# Mutations in a minibinder against a DUF167 domain-containing protein

Target, a DUF167 domain-containing protein from the Patescibacteria group (possibly a single domain of it): MFIKVRVFSGCKKEEIVKKNNNSFILKVKEKAERNMANKRVCEIIAREFSVSIKSVRIINGHQSPSKILSINDIF

Starting minibinder, 74 residues: SEEEEDEAIILGMSIPTLEFFITKLQIEVGDLENIVREAENNGEEKLDLPAVKRRIRRLKRKVVHMKVRLAELQ

Co-folded model of the target and the binder:
């Protein structure tokens, strides 16, 4: 499964909004520093989809506010 | 190689497993194609679209291999 996420970092509140079946907007408290925000993004998505954090990976846009994540991708 | 590993995994799949993954991968291709279409229509430059398109091509190739194997078993 692949989804697009648009990430707003350094927010006061954490929030997830589903735009459509493949697109989410995420607000995270962590700063835009790539390791902090990226880790939190994956944690939020893992929780939303009820999967292990190890099943969620950023495959595109590691240093971009627009990212594509894979979820449970065996191939 | 990764392609050789994929072929070995596919050879070991049952008919129901092949049918499941063919459907799953076709849906994933559609998801990625929709993401690319939206990004191009909106003029978004924040994604590495060439990399996404390469992944789409790789997934489509896997689907072709699975369909060939499914036909061999039927």
């Amino acid at each position: 499964m692949f989804i697009k996420v648009r990430v707003f970092s350094g927010c006061k509140k954490e929030e997830i909004v589903k735009k459509n079946n493949n697109s989410f907007i995420l607000k995270v408290k962590e700063k835009a520093e790539r390791n902090m925000a990226n880790k939190r993004v994956c944690e939020i998505i893992a929780r939303e989809f009820s999967v292990s954090i190890k099943s969620v990976r950023i495959i595109n846009g590691h240093q971009s506010p627009s990212k594509i994540l894979s979820i449970n991708d065996i191939f | 190689s990764e392609e050789e590993e994929d072929e070995a995994i596919i050879l070991g799949m049952s008919i129901p497993t092949l049918e499941f993954f063919i459907t799953k991968l076709q849906i994933e291709v559609g998801d990625l194609e929709n993401i690319v279409r939206e990004a191009e229509n909106n003029g978004e430059e924040k994604l590495d679209l060439p990399a996404v398109k390469r992944r789409i091509r790789r997934l489509k190739r896997k689907v072709v291999h699975m369909k060939v194997r499914l036909a061999e078993l039927q």

The site spans target strand residues M1 to K4, I59, N60 and S66 to I68, loop residues N22 and S64, and the C-terminal stretch N72 to F75. Binder helices 2 and 3 and their connecting loop lie against the strands, while side chains from all three helices surround target F75. Below, target residues are labelled as such, and all others belong to the binder. All structures and outcomes are computed, by comparing predicted interfaces, and none is measured.

Design 1. The predicted binding outcome for K46->G, relative to the start, is a gain. This loop position keeps its backbone hydrogen bond to target S64 but stops touching target P65, and L59 eases away from target F2. No new contact explains the result, although glycine may let the loop bend more easily. The mutation is carried forward.

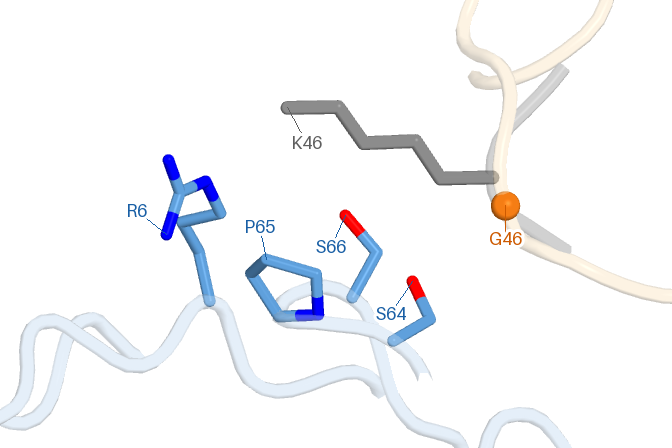
K46->G, with the old side chain in gray, the new residue in orange, and target R6, S64, P65 and S66 in blue. Each close-up shows one of several predicted models, with close polar atoms joined by dashes; the discussion ignores those that don't recur across predictions.

Design 2. The I35->H variant is predicted to bind worse than the best design so far. On helix 2, isoleucine rests against target I3, K4 and I68. Histidine hydrogen-bonds to the backbone of target F2 but leaves target I68 for N22, and E44 loses its hydrogen bond to target S66. The new polar contact apparently cannot repay these losses.

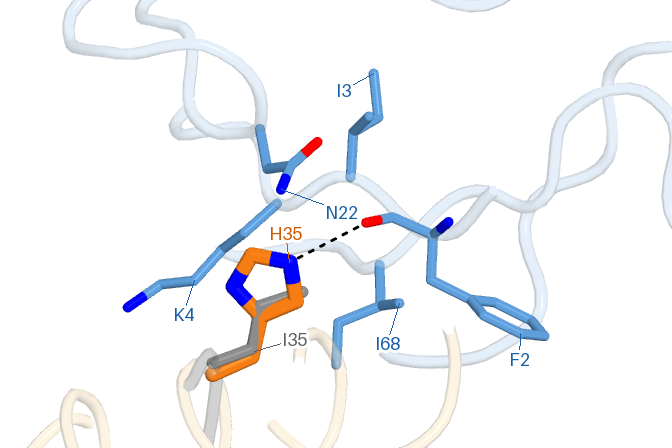
I35->H beside target F2, I3, K4, N22 and I68.

Design 3. The modelled grip of the D31->G variant neither tightens nor loosens. Removing this helix 2 side chain costs a hydrogen bond to target N22, while I35 comes into contact with that residue, perhaps compensating. D31 is retained.

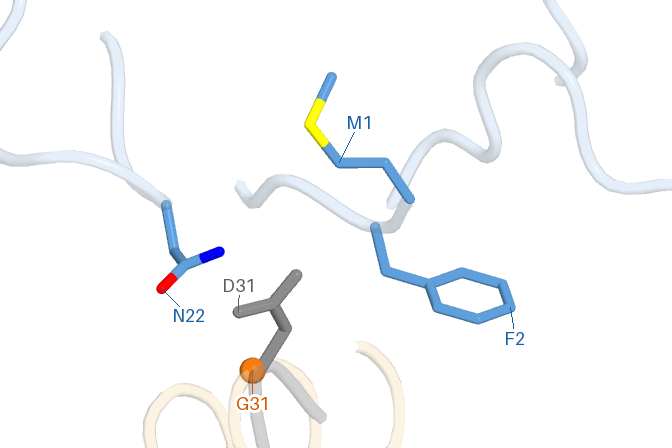
D31->G beside target M1, F2 and N22.

Design 4. For D48->Q, the computed outcome is a loss. Either loop residue bonds to target N60 through its backbone. However, the hydrogen bonds from E44 to target S66 and from G46 to target S64 disappear as E44 settles against target K4. Aspartate may help hold the loop in shape.

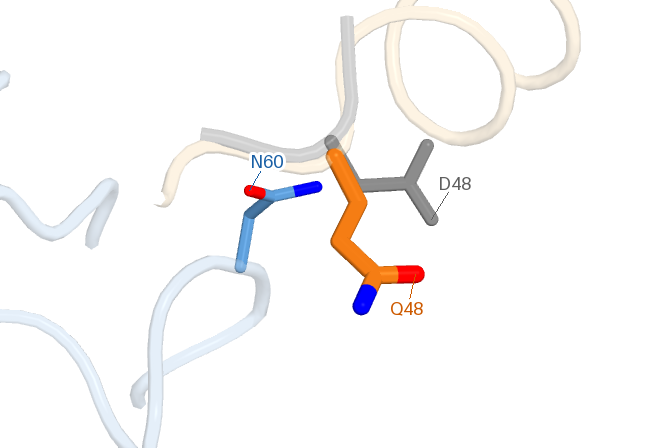
D48->Q beside target N60.

Design 5. The K24->S/A51->G/V52->G variant is expected to bind far worse. Position 24 on helix 2 loses its hydrogen bond to the backbone of target N72. On helix 3, position 51 still only grazes target N60, and position 52 gives up its packing against target N60 and I68. R55 also ends up near the like charge of target R57. Adjacent glycines could weaken the helix, but no single mutation can be blamed.

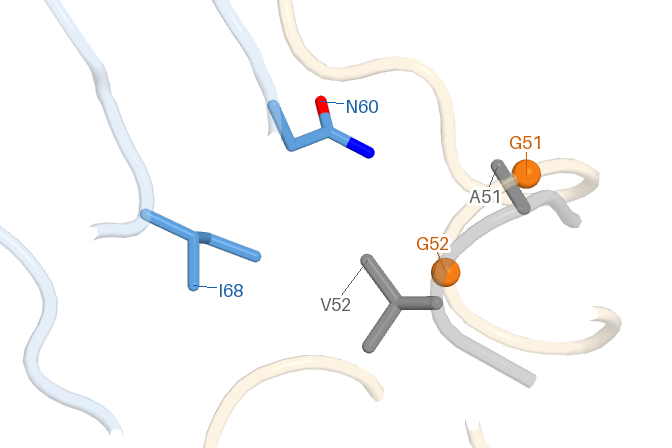
V52->G and A51->G beside target N60 and I68.

Design 6. With L32->W, the predicted grip loosens sharply. Leucine on helix 2 sits against target F2. The tryptophan variant cannot be placed reliably on the target, so its contacts are unknown; the indole ring may simply be too large for this space.

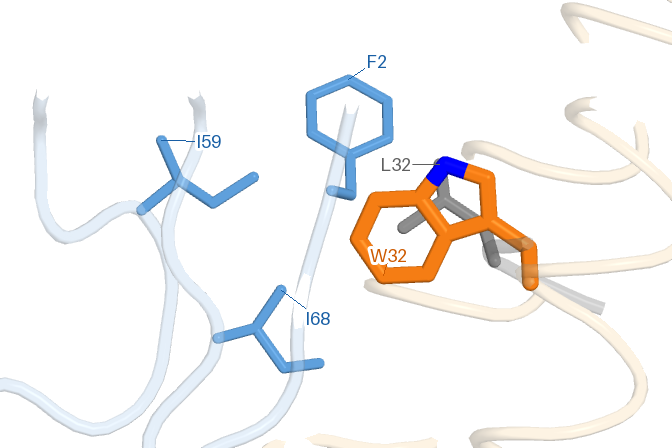
L32->W beside target F2, I59 and I68.

Design 7. The computed outcome for I35->A is a large loss. Alanine still touches target K4 and I68 but no longer reaches target I3. New contacts from D31 to target F2 and from E38 to target K4 do not make up for it. Together with the histidine variant, this suggests that position 35 needs nonpolar bulk against the strands.

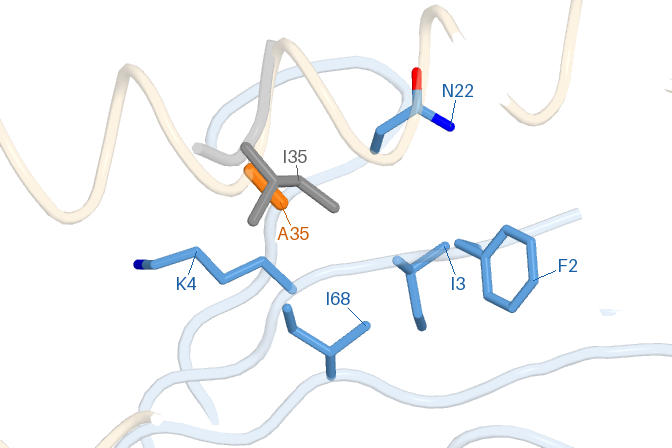
I35->A beside target F2, I3, K4, N22 and I68.

Design 8. The F21->V variant is predicted to bind about the same. The smaller helix 2 residue keeps target I74, which K24 now touches too, but positions 13, 21 and 66 all lose target F75. This part of the interface appears to tolerate some rearrangement. F21 stays.

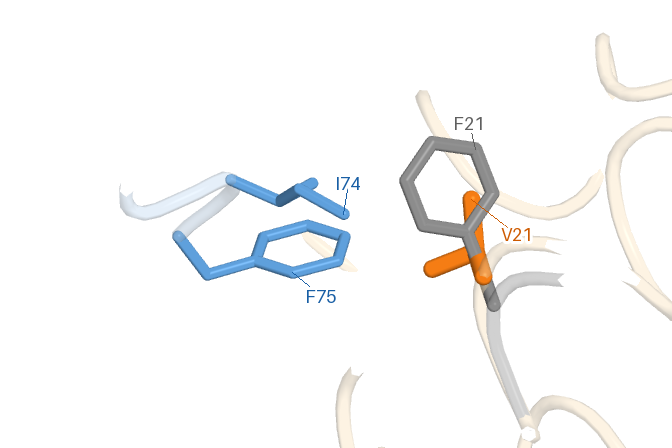
F21->V beside target I74 and F75.

Design 9. The modelled grip of the L59->K variant tightens greatly. Leucine on helix 3 only brushes target F2, whereas lysine lies against the ring and forms a salt bridge with target D73. A hydrocarbon stem with a positive tip plausibly suits these aromatic and acidic neighbours. In addition, I10 reaches target F75, and D31 gains packing and a hydrogen bond at target F2. The mutation joins G46 in the best design so far.

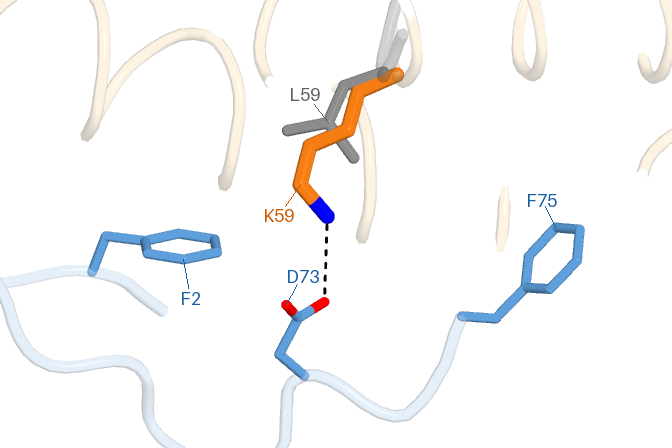
L59->K beside target F2, D73 and F75.

Design 10. For I10->W/D31->I/I35->L, the predicted outcome is a large loss. Tryptophan on helix 1 scarcely meets target F75, I31 cannot make aspartate's hydrogen bonds to target F2 and N22, and L35 loses target K4 and I68. The effects are not separable, but greater hydrophobic bulk seems a poor substitute for fit.

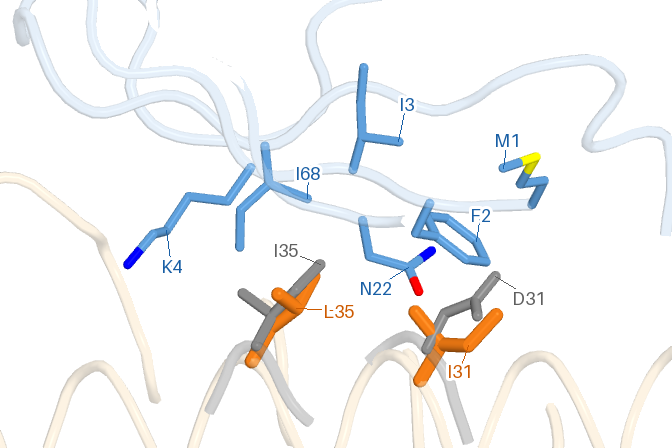
I35->L and D31->I beside target F2, I3, K4, N22 and I68.

Design 11. The F21->S/K24->I/K62->V variant is expected to bind worse. Serine gives up the ring's packing against target I74 and F75. I24 trades a hydrogen bond to target N72 for contact with target I74, while V62 on helix 3 still touches target F75. The salt bridge from K59 to target D73 also breaks, which may contribute.

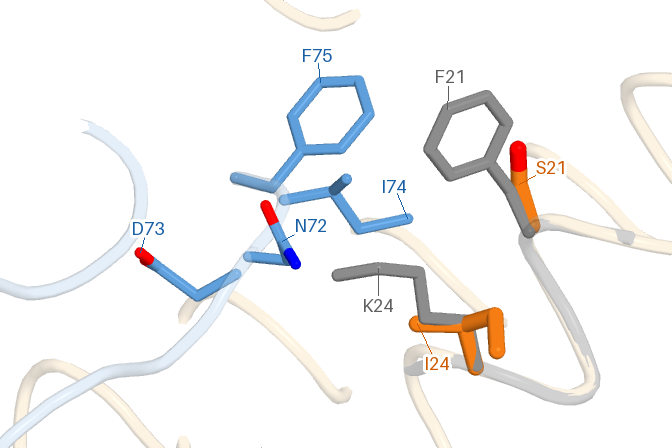
K24->I and F21->S beside target N72, D73, I74 and F75.

Design 12. With L25->N, the computed grip is essentially unchanged. This helix 2 position exchanges nonpolar contact with target F75 for a hydrogen bond to its backbone, apparently an even trade. L25 is retained.

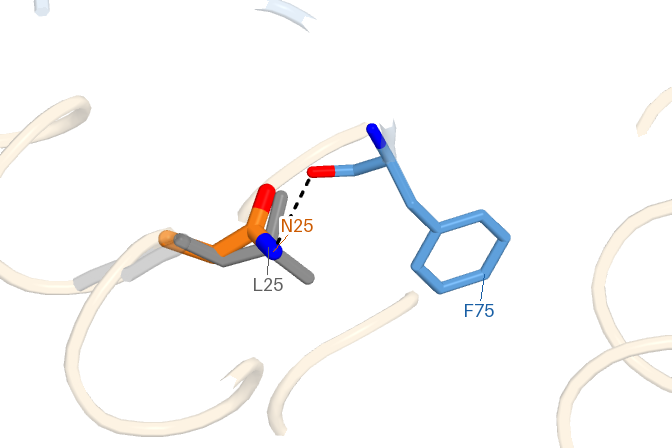
L25->N beside target F75.

Design 13. The predicted outcome for A51->G is neutral. Alanine only skims target N60, and glycine makes no lasting contact. This suggests that the loss in design 5 owes more to the other mutations or to their combination. A51 stays.

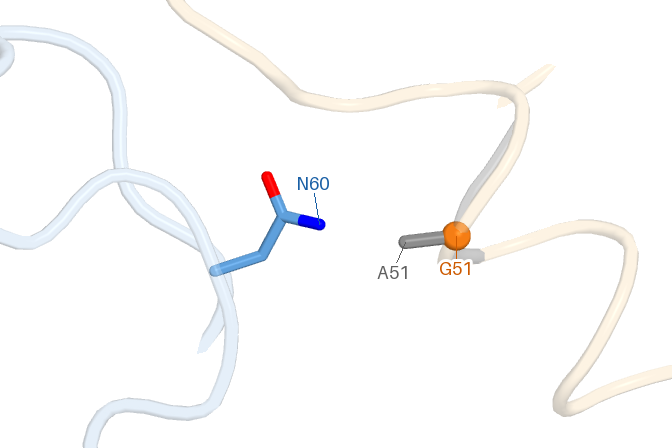
A51->G beside target N60.

Design 14. The G46->S variant is modelled to bind about as well as the best design so far. Serine maintains a hydrogen bond to target S64, although E44 loses its packing against target K4 and its bond to target S66. The loop seems to accept either small residue, and G46 is kept.

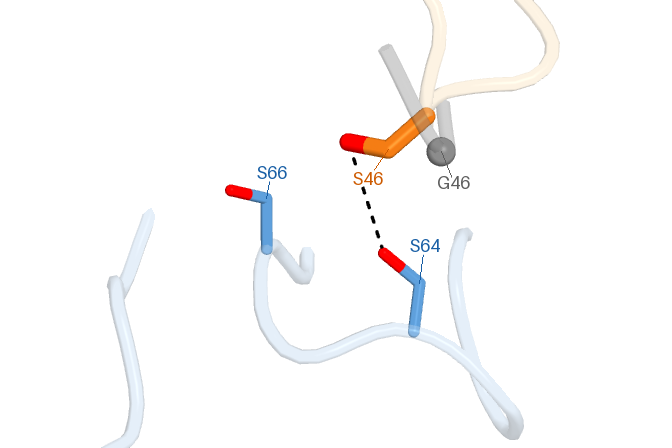
G46->S beside target S64 and S66.

Design 15. The predicted grip of the F21->L/D31->E/G46->K variant neither tightens nor loosens. L21 keeps target F75 but not I74. E31 still bonds to the backbone of target F2 while leaving target N22 for M1. K46 preserves the backbone bond to target S64, and K59 adds a bond to the backbone of target F75. The advantage of glycine in design 1 may depend on context or be offset here. None of these mutations is kept.

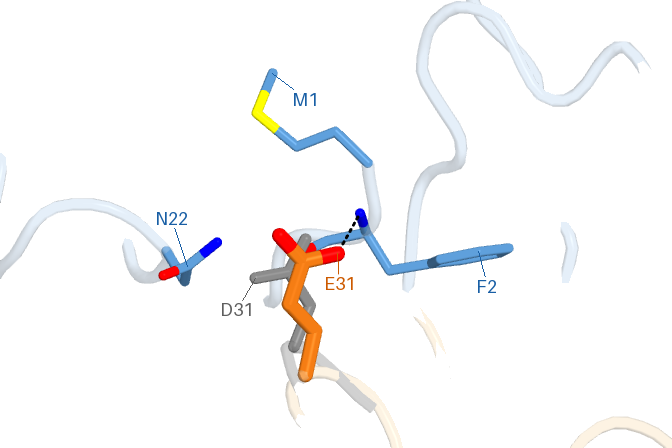
D31->E beside target M1, F2 and N22.

Design 16. For D48->E/K59->R/K62->G, the computed outcome is a loss. E48 retains the backbone bond to target N60, and R59 keeps target F2 and D73 while adding target F75. However, G62, I9, I10 and M13 all lose contact with target F75. Uncovering that ring may outweigh the additions, including a salt bridge from E38 to target K4, though the individual effects are unresolved.

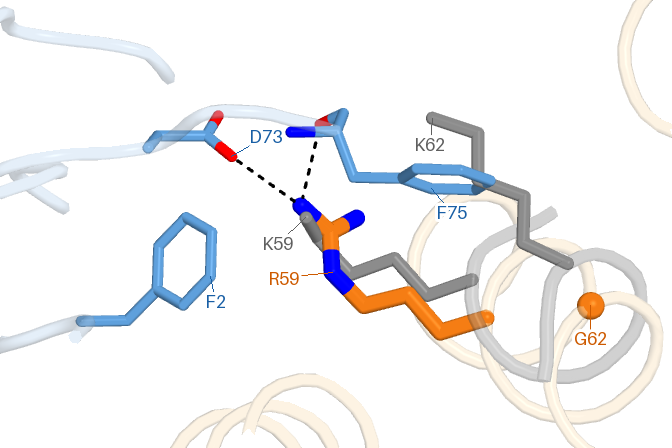
K59->R and K62->G beside target F2, D73 and F75.

Design 17. The V52->Q variant is predicted to bind worse. Glutamine touches target I68 but loses target N60, and the hydrogen bonds from D31 to target F2 and from G46 to target S64 vanish. A longer, polar side chain probably disturbs the close seating that compact valine allows.

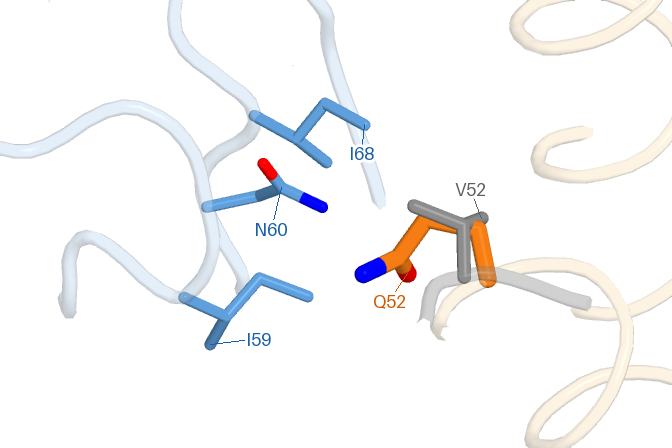
V52->Q beside target I59, N60 and I68.

Design 18. With I10->L/F21->Y/L25->A, the modelled grip loosens sharply. L10 and A25 lose target F75, as does M66, while Y21 keeps it but leaves target I74. D31 also parts from target F2. Thinner packing around the target's C-terminus is a plausible cause, without singling out any mutation.

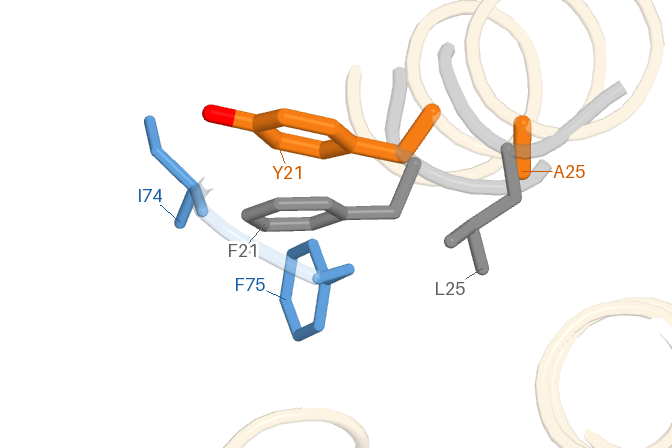
F21->Y and L25->A beside target I74 and F75.

Design 19. The predicted outcome for M13->F/I27->S/E28->D is a gain. In the loop after helix 1, F13 meets target F75 as methionine does. On helix 2, position 27 has no stable target contact in either form. D28, like glutamate, bonds to the backbone of target M1, touches target F2 and sits near the like charge of target D73. L25 loses target F75. These contacts do not explain the gain, although pairing two aromatic rings could help. All three mutations are kept.

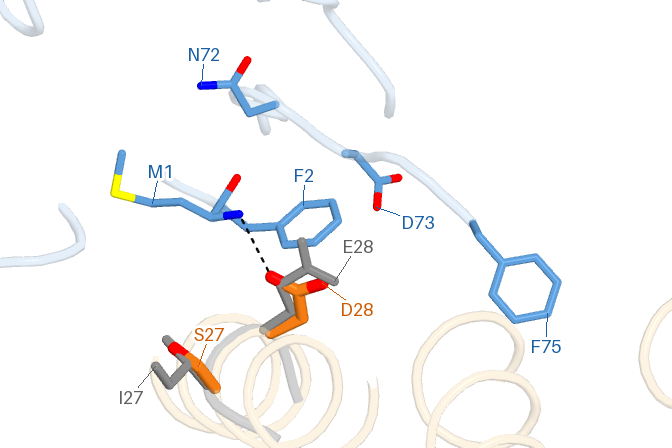
E28->D and I27->S beside target M1, F2, N72, D73 and F75.

The best design overall is design 19, which carries M13->F/I27->S/E28->D/K46->G/L59->K and is predicted to bind far better than the start, with a confidently modelled interface.

Final sequence: SEEEEDEAIILGFSIPTLEFFITKLQSDVGDLENIVREAENNGEEGLDLPAVKRRIRRKKRKVVHMKVRLAELQ

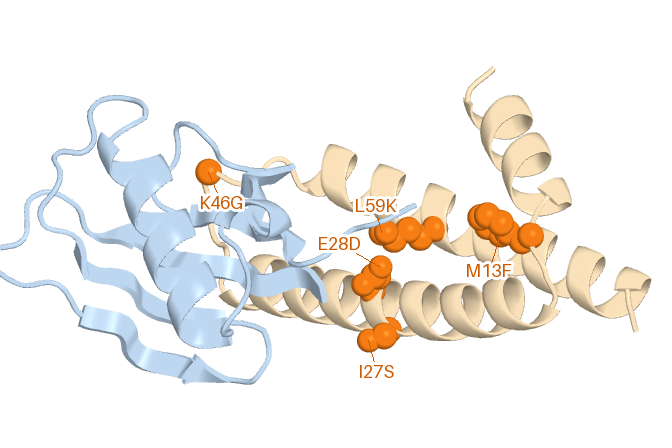
The whole final complex, with the target in pale blue, the binder in pale orange and side chains that differ from the start as orange spheres.

Against this target, the predictions favor a closely fitted aliphatic core on the strands: L32 against target F2, I35 across target I3, K4 and I68, and V52 against target N60 and I68. Beside it, they favor long, positive side chains, with R55 and K59 each touching target F2 and pairing with target D73. Lysine at 59 gives the largest predicted gain of any single mutation.

Around the core, the favored loop has glycine or serine at 46 and aspartate at 48, bonding to target S64 and N60. Target F75 is enclosed by I9, I10, F13, F21, K62 and M66, though the evidence for this cluster comes mostly from combined mutations. Positions 21, 25, 31 and 51 each tolerate the single substitution tried. The predictions argue against a bulky ring at 32, a small or polar residue at 35, glutamine at 48 or 52, and combinations that strip packing from several sides of target F75, even though a partial loss there can be absorbed.